The surface this nanobody covers is a patch of helix, strand and loop on a TrmB C-terminal domain-containing transcription regulator from Halomicrobium, and it mixes nonpolar side chains with polar and acidic ones. Every structure and every change in binding described here is predicted, and none is measured.

Target: MTVDTEVFERDAILDRVRELADSAVSEVALSVPHTVLPELDATLSAAVDRGLLVLVLVWDPPHDERSKHELPSLAGRSTVARRSQDIAPVFCCVDNERGLIGNGSSITDDGSDDVATTFDFQEVAHGLYRDFVTNFWMFASEIHARAVPELPVAYDGIRHAVTNVALCLRDEVAIRCRATGRDPETGAKRTVDGRVLNVHQRMVYPASSSLPIENSILVEDDGRQWIGGPHAVLEDVAAERLSLRRA

Starting nanobody: QVQLQESGGGLVQAGDSLRLSCAASGRTISLYTMGWFRQAPGKEREFVAASGLQTYYADSVKGRFTISRNNAKNTVYLQMNSLKPEDTAVYYCVAGLLGFSSIPSPDSGSAYWGQGTQVTVSS

Predicted starting complex, target first:
Amino acid sequence: MTVDTEVFERDAILDRVRELADSAVSEVALSVPHTVLPELDATLSAAVDRGLLVLVLVWDPPHDERSKHELPSLAGRSTVARRSQDIAPVFCCVDNERGLIGNGSSITDDGSDDVATTFDFQEVAHGLYRDFVTNFWMFASEIHARAVPELPVAYDGIRHAVTNVALCLRDEVAIRCRATGRDPETGAKRTVDGRVLNVHQRMVYPASSSLPIENSILVEDDGRQWIGGPHAVLEDVAAERLSLRRA
Amino acid sequence: QVQLQESGGGLVQAGDSLRLSCAASGRTISLYTMGWFRQAPGKEREFVAASGLQTYYADSVKGRFTISRNNAKNTVYLQMNSLKPEDTAVYYCVAGLLGFSSIPSPDSGSAYWGQGTQVTVSS
């Protein structure tokens, strides 16, 4: 597979961000200066309409005077959005497997040379997402979180399921979770289905884990069972599919 | 897996210039922070320069050394000017996955290292 590794010029970088987000099937994590949000409006709206997890970090570009209270609305354009007053990298990661990254001067109008690097393998995507969360997302202010999702909903990704669990628990909506996958120690097929008691996550306020990237759901199913993602080693189930419904 | 091969080391006199090259194979370096560390006899390996999302230099070489890369040739370079005897060391090329940090960790199990090339600066 041939993959362009460098993208030059502001408009080409934005085109690539739109292409990445349009190709996503489960998740989009985005870090951009607020000045480009109008140019991504249709793309982000479409991603939300497809039912994806859409995380948006919005930051202030270099030399930008403090904007008043006016940002484009992120309702309908994100699942969760946060704002940072510190410059952050330009970043787009889709489905935890491919994306684009540039330094904080990329795609700004300050006269810098615009360049970003594309990536297309999970090891890089995983590391960059971890750095995005630990260095920027967790210190940024939540400016939008979607309303409690319409249930039932099924997920292939633990991150999306955990985010929606957290939104439900925050609003005191009682939910049940069914997870199918494997026992982390034995590899045997495993299913749990129970009332959700708690969640580990740092996607939405308030955070419920001291670890930056921990994502797990606690259910009551003939005892307490922790559900983790497909590569879980500490949880009781390494889930490959999850669904949420009202209790 | 990335494999790294350094070249360009040698014996030079103080004040001379030398250019090190590091050819990478296995994967493109555009997805990696590339860098140079050096180790003098009896000392620990120390950071020299890195090229990733940003470029960084150790204070001891800033202004004298320049790191550059050619992604099309899958090669990173270290131009060393105004060499001093204290620059004598084995120079190692290193590759770490792209990240927001500017320097590959020498203690990380995910960093790839070359075999090193000797630079000796005589007075």

Numbering runs sequentially along each chain, with no antibody scheme. Mutations are always in the binder. Each design is built on and compared with the reference, the best design so far, which at first is the starting nanobody.

Problem: Which direction does predicted affinity move with Ser30Thr + Gly99Ser?

Solution: Upward. The starting nanobody has no reliable pose, whereas now Thr30 in CDR1 rests against the target's Asp4, and Ser99 in CDR3 hydrogen-bonds to the target's Asp131. A hydroxyl suits that carboxylate, but the mutations arrive together, so neither can claim the credit. Both enter the reference.

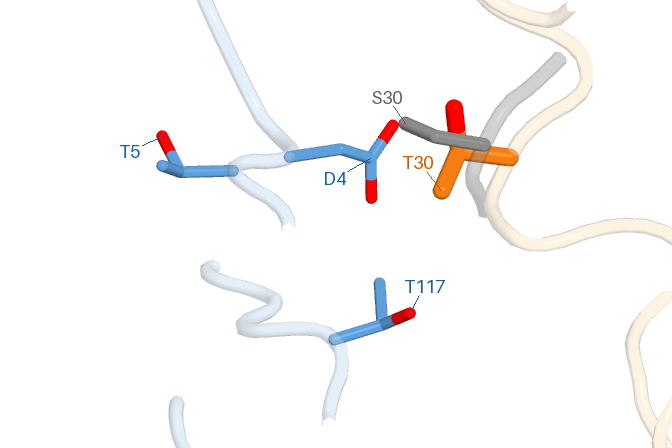
Ser30Thr near the target's Asp4, Thr5 and Thr117, with the old side chain gray, the new one orange and target residues blue. These views use one predicted model apiece and draw its polar contacts as dashes; the description keeps to bonds found in a majority of the models.

Problem: Is Leu31Met likely to make the binder stickier?

Solution: No, likely less sticky. Leu31 in CDR1 packs against the target's Asp4, Phe119 and Val124; with methionine, no dependable pose emerges. Both residues are nonpolar, so leucine's compact, branched shape may be what matters. Leu31 stays.

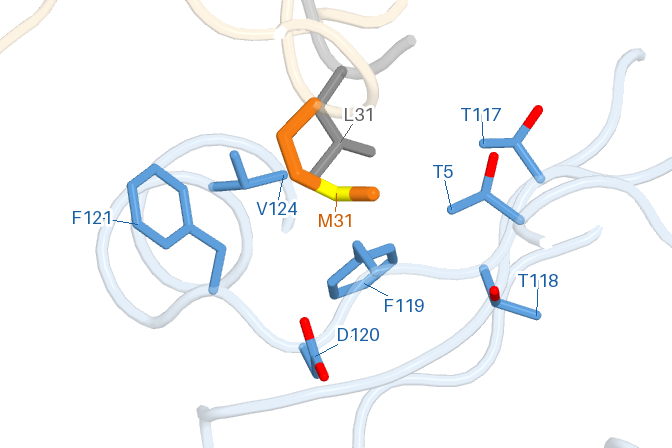
Leu31Met beside the target's Phe119, Phe121 and Val124.

Problem: Does Ser101Phe make the modelled binder stickier?

Solution: No, less sticky. Ser101 in CDR3 only grazes the target's Asn135, while phenylalanine leans on the target's Phe136 instead. Pairing two rings sounds attractive, and the contacts do not explain the loss; perhaps the ring is too bulky here. The reference stands.

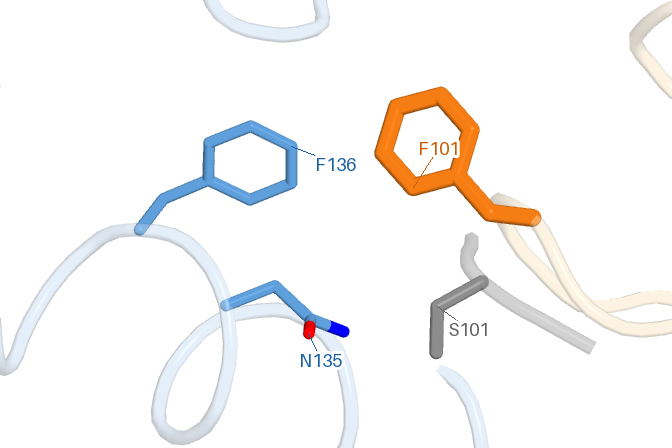
Ser101Phe with the target's Asn135 and Phe136.

Problem: How does Ser101Thr change predicted affinity?

Solution: It probably leaves it about unchanged. Threonine keeps the hydroxyl and adds a methyl group, turning a glancing touch on the target's Asn135 into packing. That apparently buys little, and serine remains.

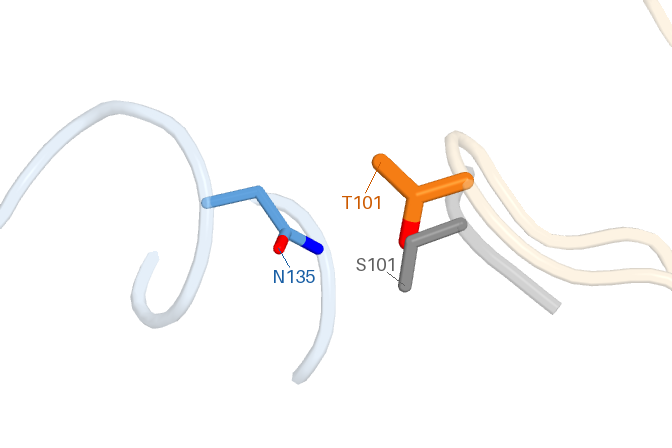
Ser101Thr next to the target's Asn135.

Problem: True or false: Gln54Tyr would boost predicted affinity.

Solution: True, it goes up. Gln54 in CDR2 has no lasting contact with the target. Tyrosine packs against the target's Asn103 and hydrogen-bonds to the backbone of Gly104, while the binder's Leu53 gains contact with the target's Gly102. A rigid ring with a polar tip seems well suited to this place, where a strand gives way to a loop. Tyr54 joins the reference.

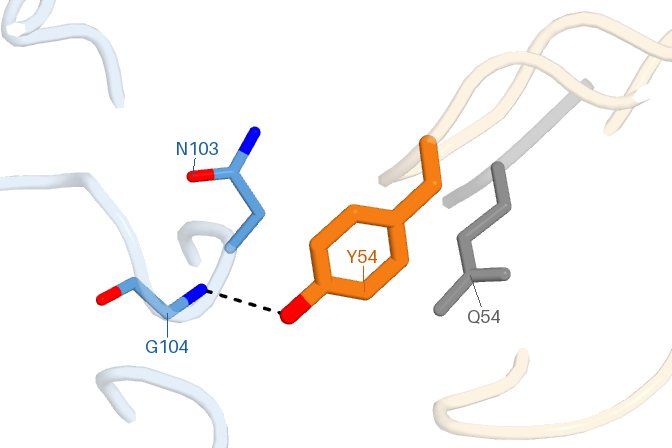
Gln54Tyr with the target's Asn103 and Gly104.

Problem: Which way does computed affinity move with Phe100Arg?

Solution: Sharply downward. Phe100 in CDR3 sits among the target's Pro89, Phe91, Ile101, Leu128, Asp131, Phe132 and Phe136, a largely nonpolar pocket. With arginine the pose becomes uncertain, plausibly because burying a charge costs more than Asp131 can repay. The mutation is dropped.

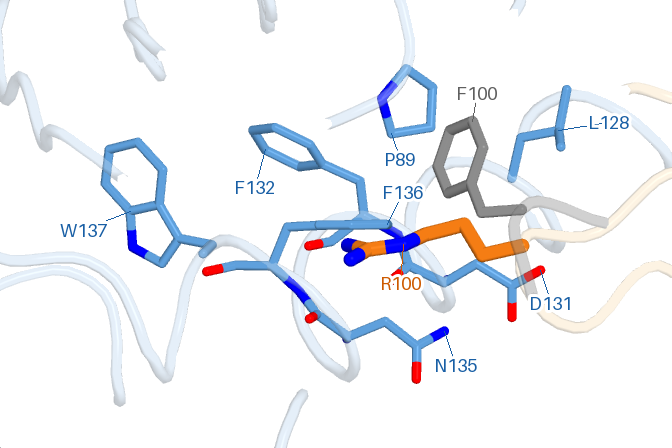
Phe100Arg laid onto the earlier design's pose, near the target's Pro89, Leu128, Asp131, Phe132 and Phe136.

Problem: Is Leu53Tyr likely to make the binder stickier?

Solution: No, likely less sticky. Leu53 in CDR2 lies against the target's Ile101 and Gly102, and its backbone hydrogen-bonds to Asn103. Tyrosine retains only Ile101, and the pose shifts. The binder's Tyr54 loses both its contacts and Phe100 leaves the target's Phe91, although Leu97 and Phe100 reach the target's Gly127 and Asn135, respectively. The larger ring may pry CDR2 off the strand. Leu53 stays.

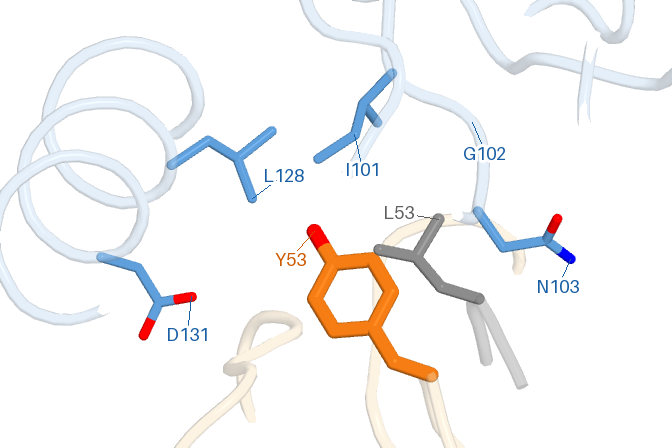
Leu53Tyr beside the target's Ile101, Gly102 and Asn103.

Problem: Does Phe100Met make the modelled binder stickier?

Solution: Yes, much stickier. Methionine touches the same pocket residues as phenylalanine and adds a hydrogen bond from its backbone to the target's Asp131. Its flexible, nonpolar side chain may fill the pocket while letting the loop settle into that bond. Met100 enters the reference.

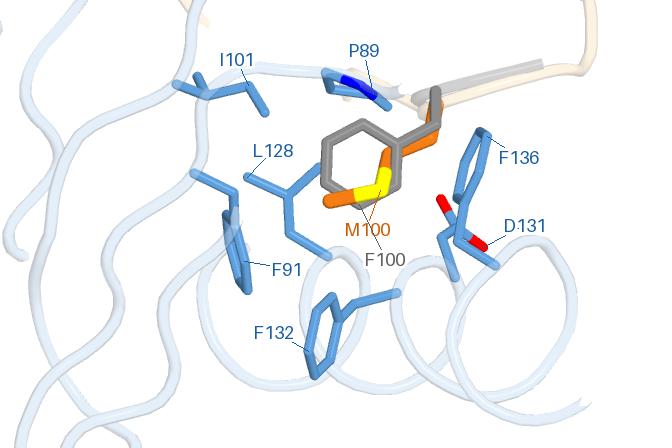
Phe100Met among the target's Pro89, Phe91, Ile101, Leu128, Asp131, Phe132 and Phe136.

Problem: How does Ser101Val change predicted affinity?

Solution: It probably raises it. In the current reference, Ser101 hydrogen-bonds to the target's Asn135. Valine gives up that bond but packs on both Asn135 and Phe136, whereas threonine and phenylalanine each packed on only one. A small nonpolar branch seems to fit best, though those two were tried before Met100 arrived. Val101 is carried forward.

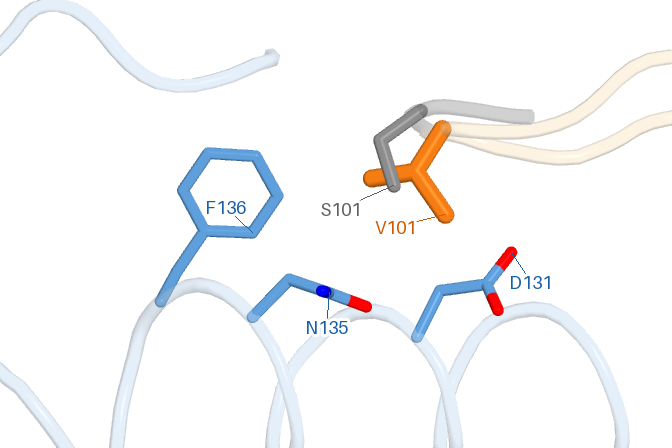
Ser101Val near the target's Asp131, Asn135 and Phe136.

Problem: True or false: Met100Asn would boost predicted affinity.

Solution: False; it falls steeply. Methionine's pocket contacts and backbone bond to the target's Asp131 give way to an unreliable pose. Asparagine is short and polar, so it probably underfills the pocket and finds few partners for its amide. Met100 stays.

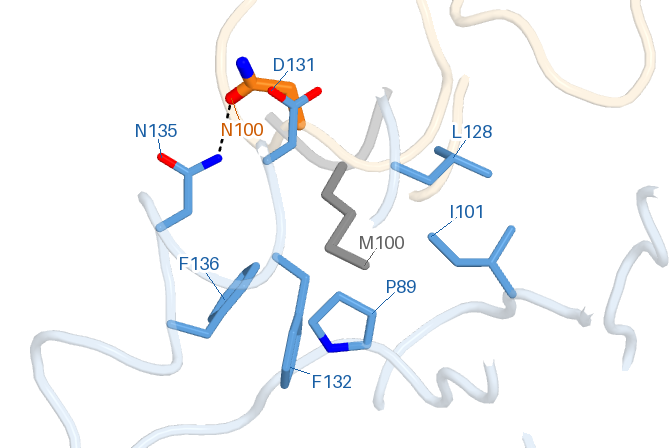
Met100Asn among the target's Pro89, Ile101, Leu128, Asp131, Phe132 and Phe136.

Problem: Which direction does computed affinity take with Thr30Ile + Leu53Arg?

Solution: Far downward. In the reference, Thr30 merely brushes the target's Thr5 and Thr117, while Leu53 packs on Pro89, Ile101, Gly102 and Asn103 and keeps its backbone bond to Asn103. The double mutant has no trustworthy pose. A long, charged residue in leucine's snug place is a plausible cause, but neither mutation is tested alone. Neither is kept.

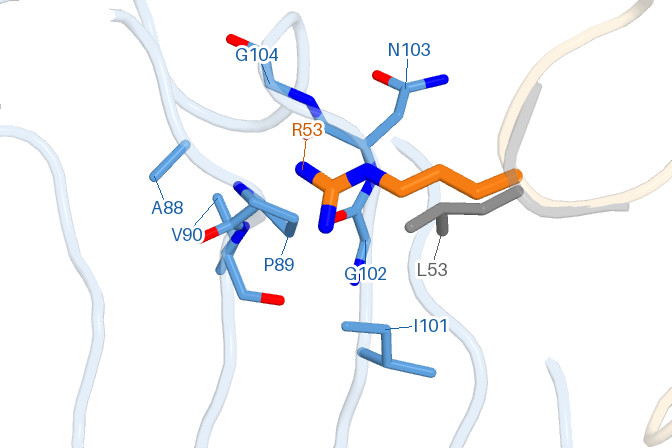
Leu53Arg laid onto the earlier design's pose, near the target's Pro89, Ile101, Gly102 and Asn103.

Problem: Is Ser110Asn likely to make the binder stickier?

Solution: No, likely about unchanged. Position 110 belongs to CDR3, yet neither residue holds a contact with the target. Trading small polar side chains away from the interface presumably matters little. The reference stands.

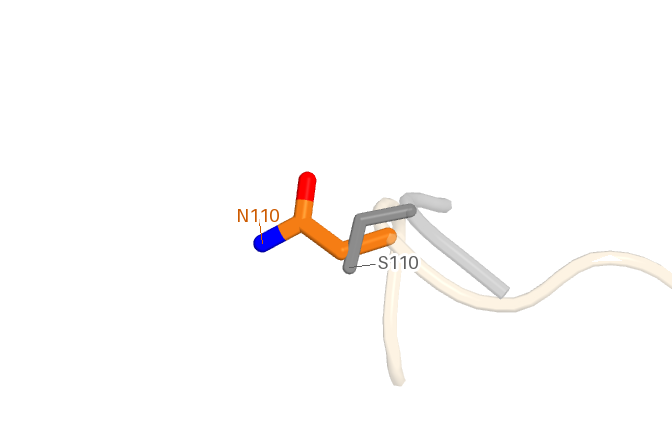
Ser110Asn, with no target residue close enough to be drawn.

Problem: Does Ser99Gly + Val101Ser make the modelled binder stickier?

Solution: No, less sticky. Gly99 loses serine's hydrogen bond to the target's Asp131 and only skims that residue and Leu128. Ser101 regains its bond to the target's Asn135 but gives up valine's packing there and on Phe136. Undoing Ser101Val could by itself explain a decline, so the share due to position 99 is unknown. Ser99 and Val101 remain.

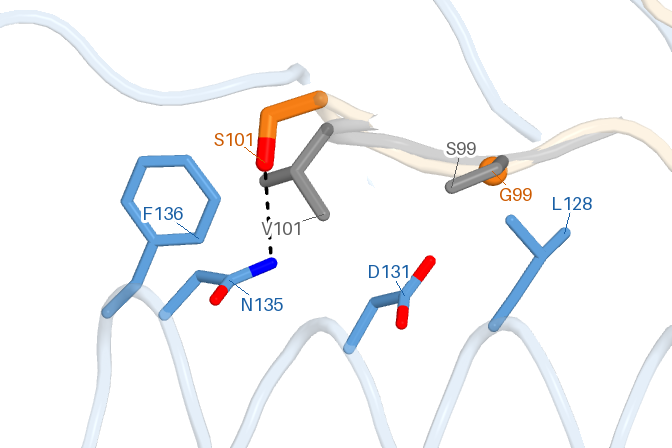
Ser99Gly + Val101Ser near the target's Leu128, Asp131, Asn135 and Phe136.

Problem: How does Met100Phe change predicted affinity?

Solution: It probably lowers it greatly. The ring touches the same pocket residues, but the backbone hydrogen bond to the target's Asp131 disappears. Methionine's advantage therefore holds with Val101 next door, again suggesting that how the pocket is filled matters. Met100 stays.

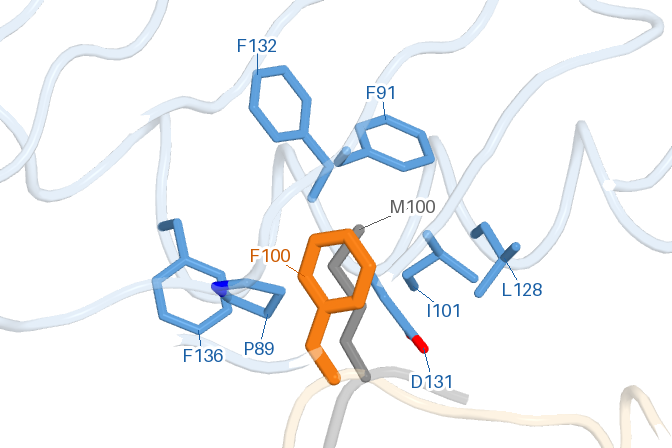
Met100Phe among the target's Pro89, Phe91, Ile101, Leu128, Asp131, Phe132 and Phe136.

Problem: True or false: Tyr54Gln would boost predicted affinity.

Solution: False; it goes down. Tyrosine's packing on the target's Asn103 and its bond to the Gly104 backbone both vanish, and glutamine finds no stable replacement. The ring appears to remain useful after the changes in CDR3, and it stays.

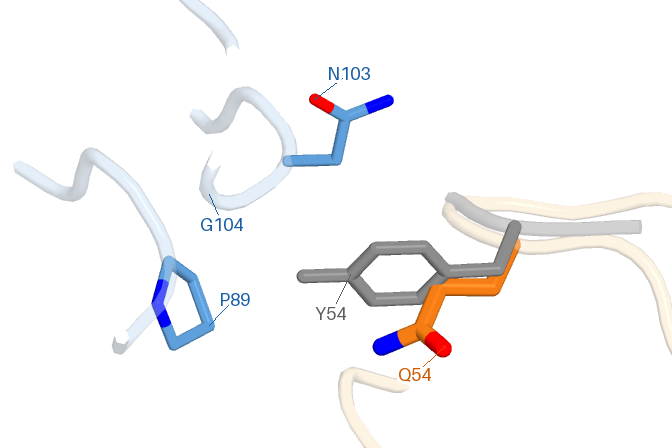
Tyr54Gln near the target's Pro89, Asn103 and Gly104.

Problem: Which way does computed affinity move with Ser99Leu?

Solution: Steeply downward. Serine's hydrogen bond to the target's Asp131 is lost. Leucine instead packs on Pro89, Phe91, Ile101, Leu128, Asp131 and Phe132, and its backbone bonds to Asn135. The pose shifts: the binder's Met100 loses the target's Pro89 and Phe91, and Leu97 loses Glu123. In CDR1, Arg27 gains a salt bridge to the target's Glu123 and packing on Val124, and Thr28 hydrogen-bonds to the target's Asp4. Leucine seems to compete for methionine's pocket, at a cost these new contacts do not cover. Ser99 stays.

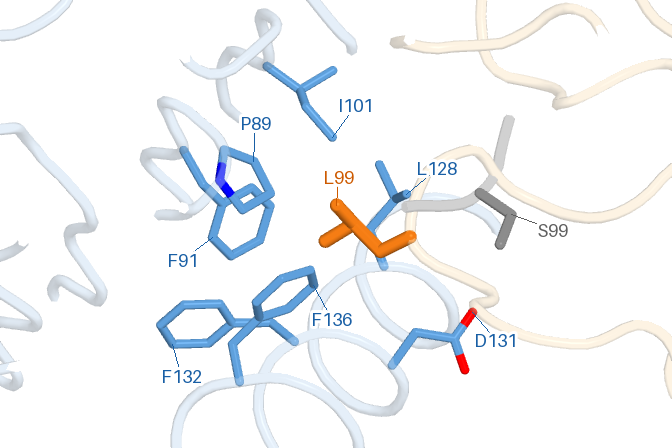
Ser99Leu among the target's Pro89, Phe91, Ile101, Leu128, Asp131, Phe132 and Phe136.

The best design overall carries Ser30Thr + Gln54Tyr + Gly99Ser + Phe100Met + Ser101Val. It is predicted to bind far better than the starting nanobody, and its interface is modelled with confidence.

Final nanobody: QVQLQESGGGLVQAGDSLRLSCAASGRTITLYTMGWFRQAPGKEREFVAASGLYTYYADSVKGRFTISRNNAKNTVYLQMNSLKPEDTAVYYCVAGLLSMVSIPSPDSGSAYWGQGTQVTVSS

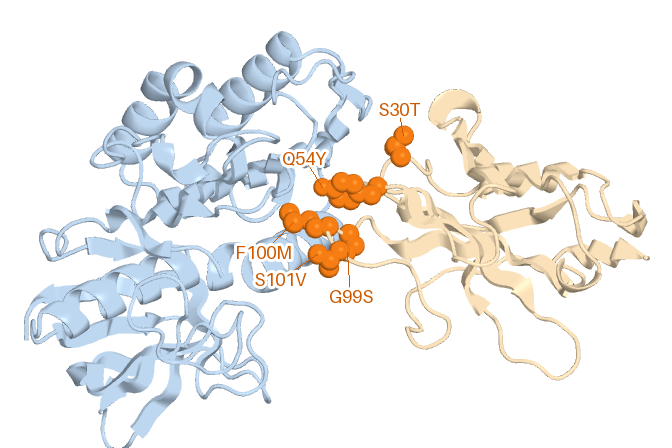
The whole final complex, with the target pale blue, the binder pale orange and side chains that differ from the start as orange spheres.

What does this target want? The predictions favor a flexible nonpolar residue, methionine, at binder position 100, filling the pocket between the target's helical Leu128, Phe132 and Phe136 and its Pro89, Phe91 and Ile101. On either side they favor small residues: Ser99, which joins the Met100 backbone in bonding to the target's Asp131, and nonpolar Val101 against Asn135 and Phe136.

In CDR2 they favor Leu53 along the target's strand at Ile101 to Asn103, and Tyr54 reaching the Gly104 backbone. In CDR1 they favor branched Leu31 against the target's Phe119, Phe121 and Val124. The binder's Leu97 packs on the target's Glu123 and framework Asn71 bonds to Glu6, but neither is varied, and the separate value of Thr30 is unresolved.

The predictions argue against arginine, asparagine or phenylalanine at 100, aromatic bulk at 53 or 101, methionine at 31, and leucine at 99, where a second nonpolar side chain appears to crowd the pocket.